Q: The target is a Sel1 repeat family protein from Rhodospirillales.

Target sequence: MRDDFRGNPLWDYRHHKAARMHFKTDNGERLDDIRRRALTVLRSYCEGATLGTEEIAGPLWALVDVTHGSQSVKGACDWFRVAAAYGEDEELRRALLAEAYGKIERALRCYL

Starting minibinder sequence: SERERFLRLLEELVEAILRYAERKGISPAELRQKLRIAARVMRDIFGDDPDSDEVLEEVLRRIQ

Predicted structure:
Amino acid sequence: MRDDFRGNPLWDYRHHKAARMHFKTDNGERLDDIRRRALTVLRSYCEGATLGTEEIAGPLWALVDVTHGSQSVKGACDWFRVAAAYGEDEELRRALLAEAYGKIERALRCYL
Amino acid sequence: SERERFLRLLEELVEAILRYAERKGISPAELRQKLRIAARVMRDIFGDDPDSDEVLEEVLRRIQ
């Protein structure tokens, strides 16, 4: 049961480690700037940028990381990945992504 | 628990789709299709869960 949950490629720590490391900066980038950069990528994704699942994995992990594993942020990010996976109805997918982005922004306000 | 989080997430997804369907005036048949897709997405991400099938079937019973 937990293996099925942990087997999800988006949130499987083993499968997303490289994407997470690729997104972080080497030069001591401030946490605020990491957060803003991550949100910029996710917003672009919601607006129709052609990005794959691996390209949103890094930003989502970065938001969880800069909030020290906040459960509310994890939940909002889970919502985003579910919305992103809804691929058979692009209009509905975009509506779900817009809701997901809003959930992430609200979850992050405690850390601004 | 993780199962409770999963079911809450599914319920939120269903509610979002129902709100979308109301705004767009989507037929009951179309709505059923969108909900079945949602269930497939949840299974693909989180694996099979008998409780999620129960939640989905209850929602589908309410759609005319």
């Amino acid at each position: 049961m937990r293996d099925d949950f942990r087997g999800n490629p988006l949130w499987d720590y083993r499968h997303h480690k490289a994407a997470r490391m690729h997104f972080k900066t080497d030069n001591g980038e401030r946490l605020d700037d990491i957060r803003r950069r991550a949100l910029t990528v996710l917003r672009s994704y919601c607006e129709g940028a052609t990005l794959g699942t691996e390209e949103i994995a890094g930003p989502l992990w970065a938001l969880v990381d800069v909030t020290h594993g906040s459960q509310s942020v994890k939940g909002a990010c889970d919502w985003f990945r579910v919305a992103a996976a809804y691929g058979e109805d692009e209009e509905l997918r975009r509506a779900l992504l817009a809701e997901a982005y809003g959930k992430i922004e609200r979850a992050l306000r405690c850390y601004l | 628990s993780e199962r409770e989080r999963f079911l809450r997430l599914l319920e939120e997804l269903v509610e979002a789709i129902l709100r979308y369907a109301e705004r767009k005036g989507i037929s009951p048949a179309e709505l059923r299709q969108k909900l079945r897709i949602a269930a497939r997405v949840m299974r693909d991400i989180f694996g099979d869960d008998p409780d999620s099938d129960e939640v989905l079937e209850e929602v589908l019973r309410r759609i005319q």

A: All structures and binding outcomes here are model predictions, not measurements.

Q: In the binder's first helix, Ile17 rests against target Leu92, and Lys24 forms a salt bridge with target Glu91. What does I17P+K24R do?

A: Predicted affinity decreases sharply, and the model cannot place the binder reliably. Arginine keeps the charge, so the likelier cause is proline, which breaks a helix's backbone hydrogen bonding. The starting design remains the template.

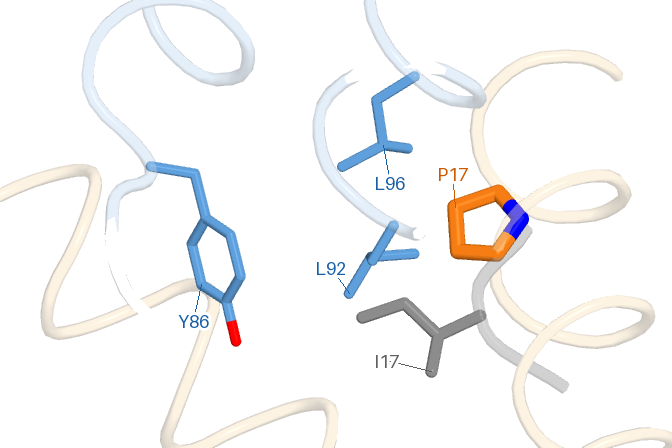
I17P near target Tyr86, Leu92 and Leu96, with the old side chain gray, the new one orange and target residues blue. Each close-up shows one of several predicted models, with close polar atoms joined by dashes; a bond that most other predictions lack is treated as absent in the text.

Q: What about E2Q+E12M+I37L? Binder Glu2 touches target Phe5, Glu12 hydrogen-bonds to target Trp79 and pairs with Lys103, and Ile37, in the second helix, meets target Tyr86 and Glu88.

A: This variant underperforms in silico. Gln2 has no lasting contact, while Leu37 keeps the same partners. Met12 still touches Trp79 and Lys103 but loses both polar interactions, which may account for part of the decline.

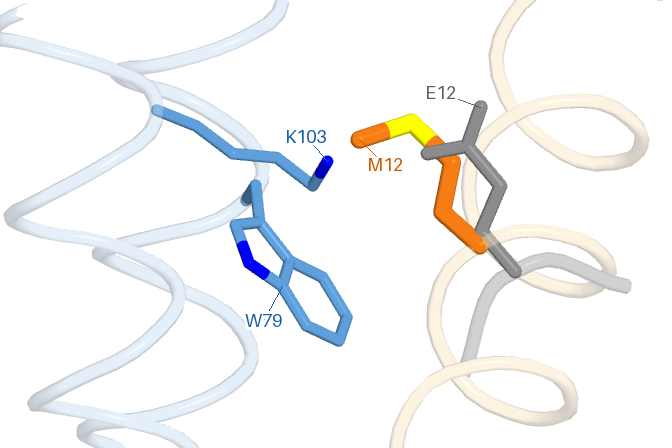
E12M beside target Trp79 and Lys103.

Q: Binder Tyr20 hydrogen-bonds to target Glu91 and lies against Leu92 and Ala95, while binder Arg40 pairs with target Glu88. How does Y20K+R40L fare?

A: It is expected to be a much weaker binder. No dependable complex emerges, plausibly because an aromatic packing surface and a salt bridge disappear together.

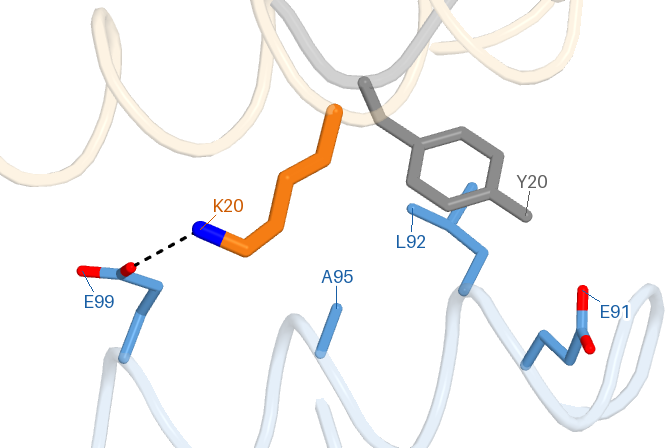
Y20K among target Glu91, Leu92, Ala95 and Glu99.

Q: E12K+Y20L+I37K changes the binder's contacts with target Trp79 and Lys103, the patch around Leu92, and Tyr86 and Glu88, respectively. What happens?

A: The combination is computed to be highly unfavorable, with no clear binding mode. Lys12 may repel target Lys103, and the other mutations may weaken packing, but their effects cannot be separated.

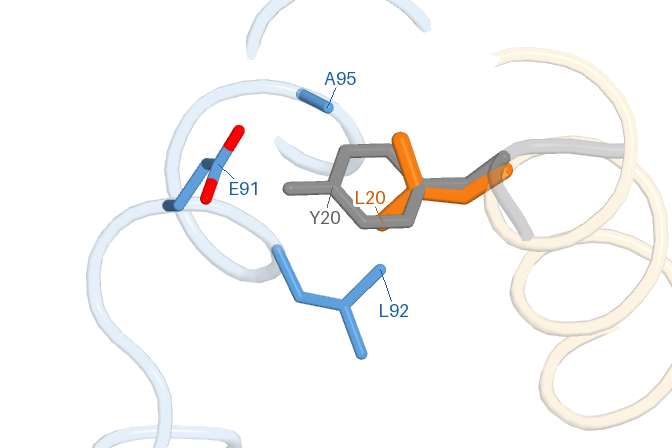
Y20L next to target Glu91, Leu92 and Ala95.

Q: And L13K+Y20F? Leu13, in the binder's first helix, nestles against target Trp79, Val82 and Leu96, and Tyr20 has its hydrogen bond to target Glu91.

A: Predicted affinity decreases steeply, and the binder's position becomes uncertain. Phenylalanine removes only a hydroxyl, whereas lysine puts a charge in a hydrophobic patch, probably the greater cost.

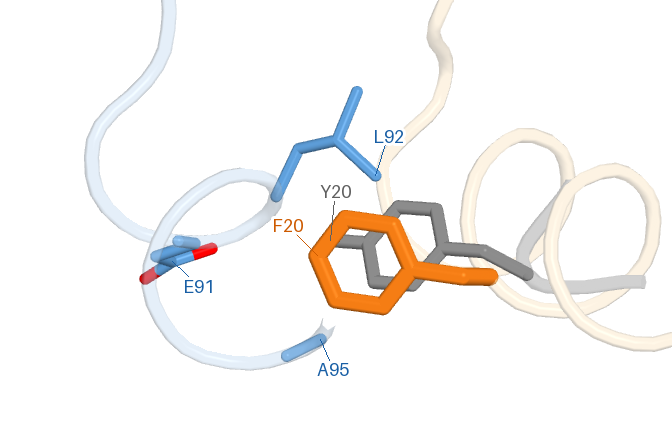
Y20F with target Glu91, Leu92 and Ala95.

Q: Binder Arg3 has no stable partner, unlike Tyr20 on target Glu91, Leu92 and Ala95. What comes of R3F+Y20D?

A: The variant is expected to be a weaker binder. Phe3 only grazes the target. Asp20 touches target Leu92 but sits near the negative Asp89, suggesting repulsion. Contacts also shift along the helix: binder Leu13, Ala16 and Ile17 lose target Leu96, Trp79 and Leu92, respectively.

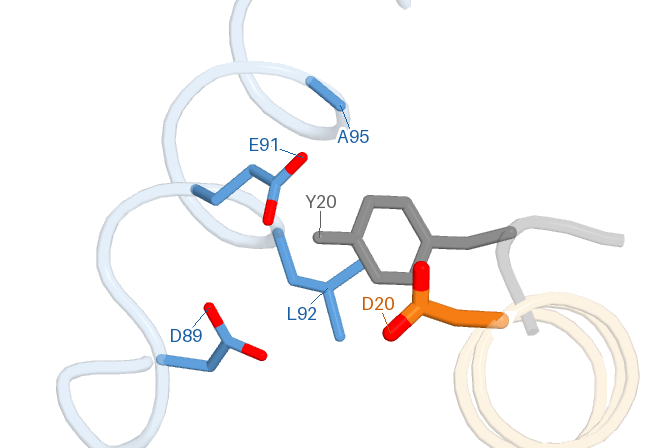
Y20D near target Asp89, Glu91, Leu92 and Ala95.

Q: How about Y20F+A38I+F46L? Tyr20 bonds to target Glu91, and in the binder's second helix Ala38 just brushes target Tyr86 while Phe46 contacts target Phe5 and Val82.

A: It outperforms the template in silico and takes its place. Phe20 keeps the ring's packing without the hydrogen bond, Ile38 reaches target Val82 and Tyr86, and Leu46 meets target Asp78 and Val82. Isoleucine may fill space that alanine leaves empty, though no single mutation can be credited.

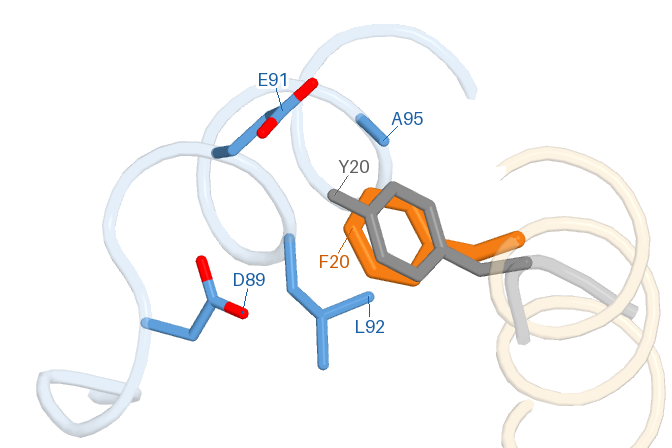
Y20F alongside target Asp89, Glu91, Leu92 and Ala95.

Q: Binder Ile38 and Leu46 now flank target Val82. What is the effect of I38W+L46W?

A: Predicted affinity decreases greatly, and the model finds no convincing arrangement. Two tryptophans probably need more room than this surface offers.

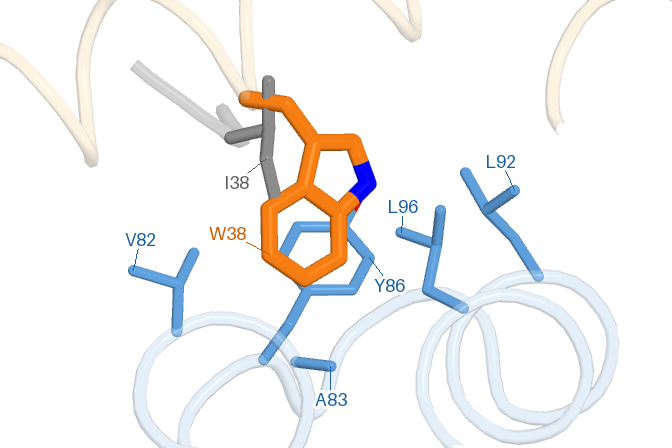
I38W amid target Val82, Ala83, Tyr86, Leu92 and Leu96.

Q: Binder Ile26, in the loop, and Leu35, in the second helix, lack persistent target contacts. Binder Ile45 touches target Trp11, Arg81 and Ala85, with a backbone hydrogen bond to Arg81. What does I26G+L35I+I45V give?

A: Predicted affinity is about unchanged, so the template stays. Gly26 and Ile35 remain outside the interface. Val45 keeps the hydrogen bond and trades target Ala85 for Val82, suggesting that a smaller branched side chain fits too.

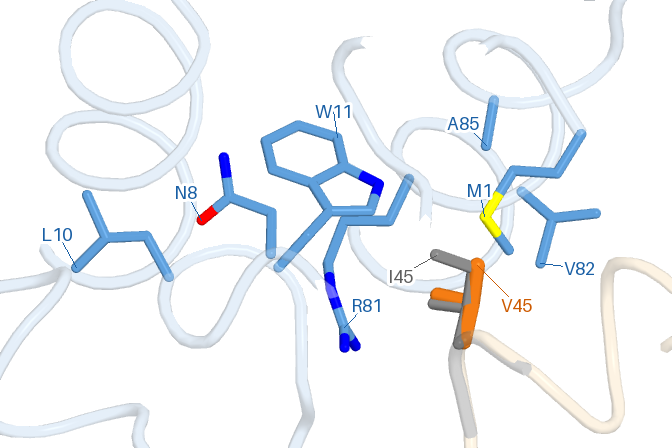
I45V near target Trp11, Arg81, Val82 and Ala85.

Q: What about L9Y+L13M+F20I, all in the first helix? Leu9 lies on target Asp78 and Trp79, Leu13 on target Trp79 and Val82, and Phe20 on target Glu91, Leu92 and Ala95.

A: This variant underperforms by a wide margin in silico. Tyr9 contacts target Gly75 instead, Met13 keeps its partners, and Ile20 loses target Glu91. Poorer fit at positions 9 and 20 is a reasonable guess.

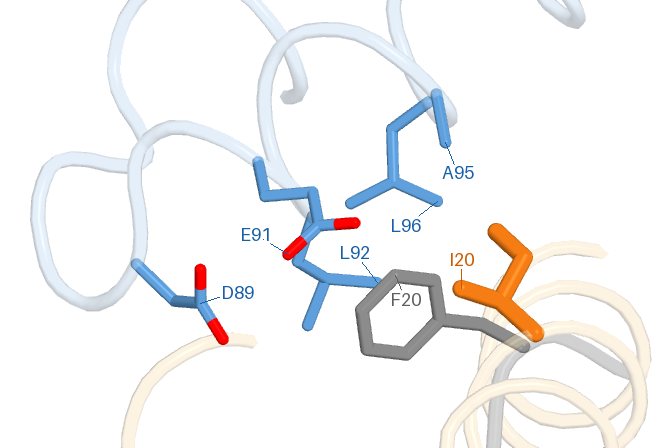
F20I beside target Glu91, Leu92 and Ala95.

Q: In the binder's second helix, Lys34 pairs with target Asp89 and touches Leu92, while Ile38 and Val41 both contact target Val82 and Tyr86. How does K34Q+I38Y+V41L do?

A: It is computed to be strongly unfavorable, leaving no trustworthy complex. Glutamine cannot form the salt bridge, and the two larger side chains may crowd each other.

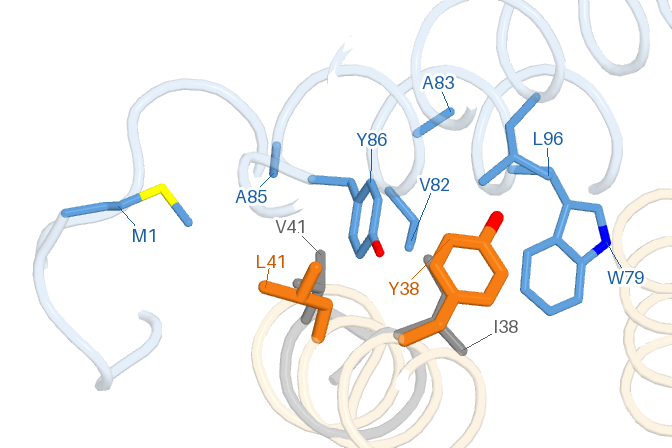
I38Y+V41L among target Trp79, Val82, Ala85 and Tyr86.

Q: And L9V+K34N+V41Y? Leu9 meets target Asp78 and Trp79, Lys34 pairs with target Asp89, and Val41 sits on target Val82, Ala85 and Tyr86.

A: A far weaker binder is expected. Asn34 and Tyr41 hydrogen-bond to target Tyr86 and Glu88, respectively, but the Asp89 salt bridge is gone, Val9 loses Asp78, and Tyr41 loses Val82. Binder Ile45 also gives up its bond to target Arg81. The new hydrogen bonds apparently cannot offset those losses.

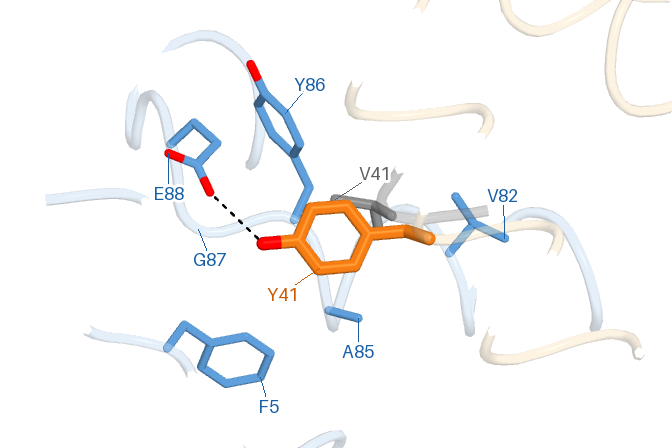
V41Y with target Val82, Ala85, Tyr86 and Glu88.

Q: L9A+R19L+D44N alters Leu9 on target Asp78 and Trp79, Arg19 in a salt bridge with target Glu99, and Asp44 against target Phe5. What follows?

A: Predicted affinity decreases markedly, and the binder has no well-defined placement. Alanine offers less packing surface and leucine cannot pair with Glu99, so the first helix may lose two supports at once.

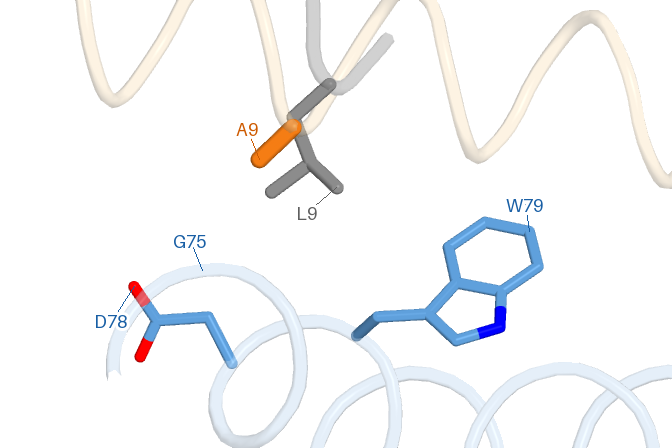
L9A next to target Gly75, Asp78 and Trp79.

Q: What does L13F+I45V do? Leu13 contacts target Trp79 and Val82, and Ile45 contacts target Trp11, Arg81 and Ala85.

A: Predicted affinity increases, and this variant becomes the template. Phe13 keeps both partners and adds target Leu96. Val45 lies against target Arg81 and Val82 with the backbone hydrogen bond intact, and binder Asp44 gains target Arg6. Since I45V also appears in a neutral variant, the ring's fuller packing is the likelier cause, although it is not isolated.

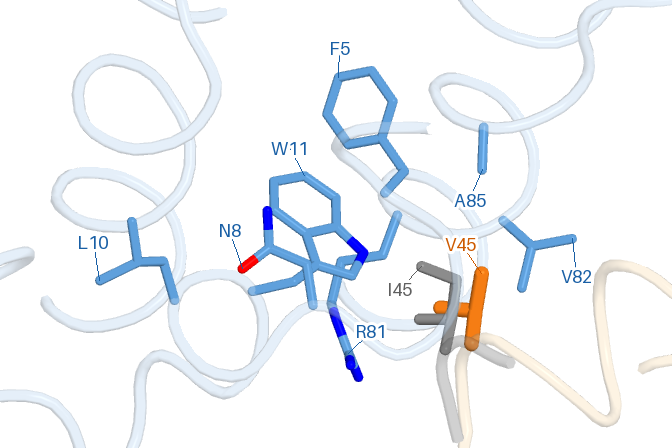
I45V alongside target Trp11, Arg81, Val82 and Ala85.

Q: Binder Phe13 spans target Trp79, Val82 and Leu96, Ile37 rests on target Tyr86 and Glu88, and Asp44 pairs with target Arg6. How does F13L+I37E+D44E compare?

A: It is computed to be unfavorable. Leu13 retains only Trp79. Glu37 hydrogen-bonds to Tyr86 but brings its negative charge close to Glu88, while Glu44 preserves the Arg6 salt bridge. Reduced packing and repulsion could both contribute.

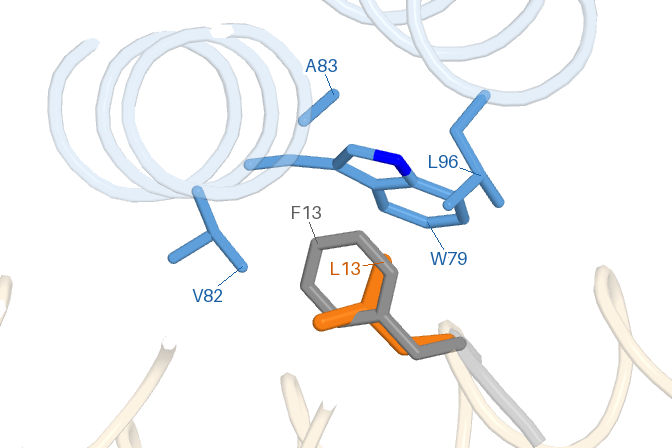
F13L amid target Trp79, Val82, Ala83 and Leu96.

Q: Binder Ala16 touches target Trp79, and binder Met42 touches target Val82. What about A16L+M42E?

A: In silico, it underperforms severely. Leu16 meets target Leu96 and Glu99 instead, and binder Arg19 loses its salt bridge to Glu99. Glu42 stays on target Val82, but binder Ile38 loses that contact. Leucine may crowd its neighbors, and glutamate probably suits a nonpolar partner poorly.

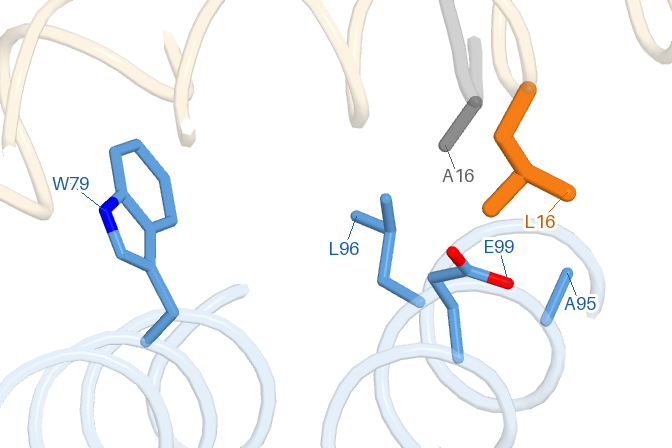
A16L near target Trp79, Ala95, Leu96 and Glu99.

Q: Which design is best overall?

A: The one carrying L13F+Y20F+A38I+I45V+F46L, which is expected to be a much stronger binder than the starting design.

Final sequence: SERERFLRLLEEFVEAILRFAERKGISPAELRQKLRIIARVMRDVLGDDPDSDEVLEEVLRRIQ

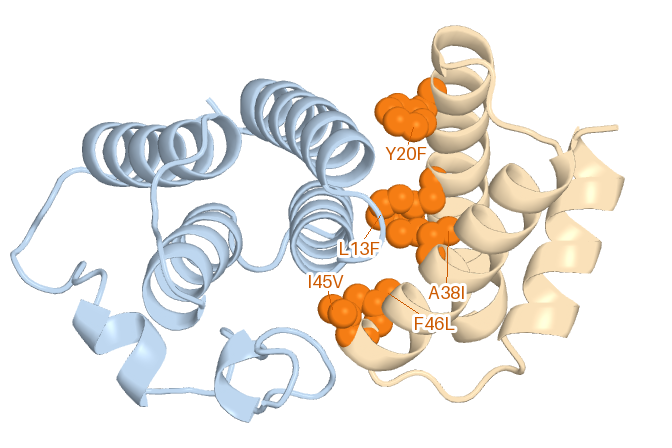
The whole final complex, with the target pale blue, the binder pale orange and side chains that differ from the start as orange spheres.

Q: What does this target want from a binder?

A: The predictions favor a closely fitted hydrophobic face over target Trp79, Val82, Tyr86, Leu92 and Leu96. On the binder's first helix, that means aromatic rings at 13 and 20, leucine at 9, a small alanine at 16 and isoleucine at 17. On the second, it means moderately sized nonpolar residues: Ile37, Ile38, Val41, Met42, Val45 and Leu46.

Around that face they favor complementary charges, with binder Arg5, Glu12, Arg19, Lys24, Lys34 and Asp44 meeting target Asp78, Lys103, Glu99, Glu91, Asp89 and Arg6, respectively.

Because the mutations come in groups, individual warnings are inferences. The predictions disfavor proline within the first helix, charges at binder positions 13, 20, 37 and 42, bulky aromatics at 38 and 41, and giving up the surrounding salt bridges.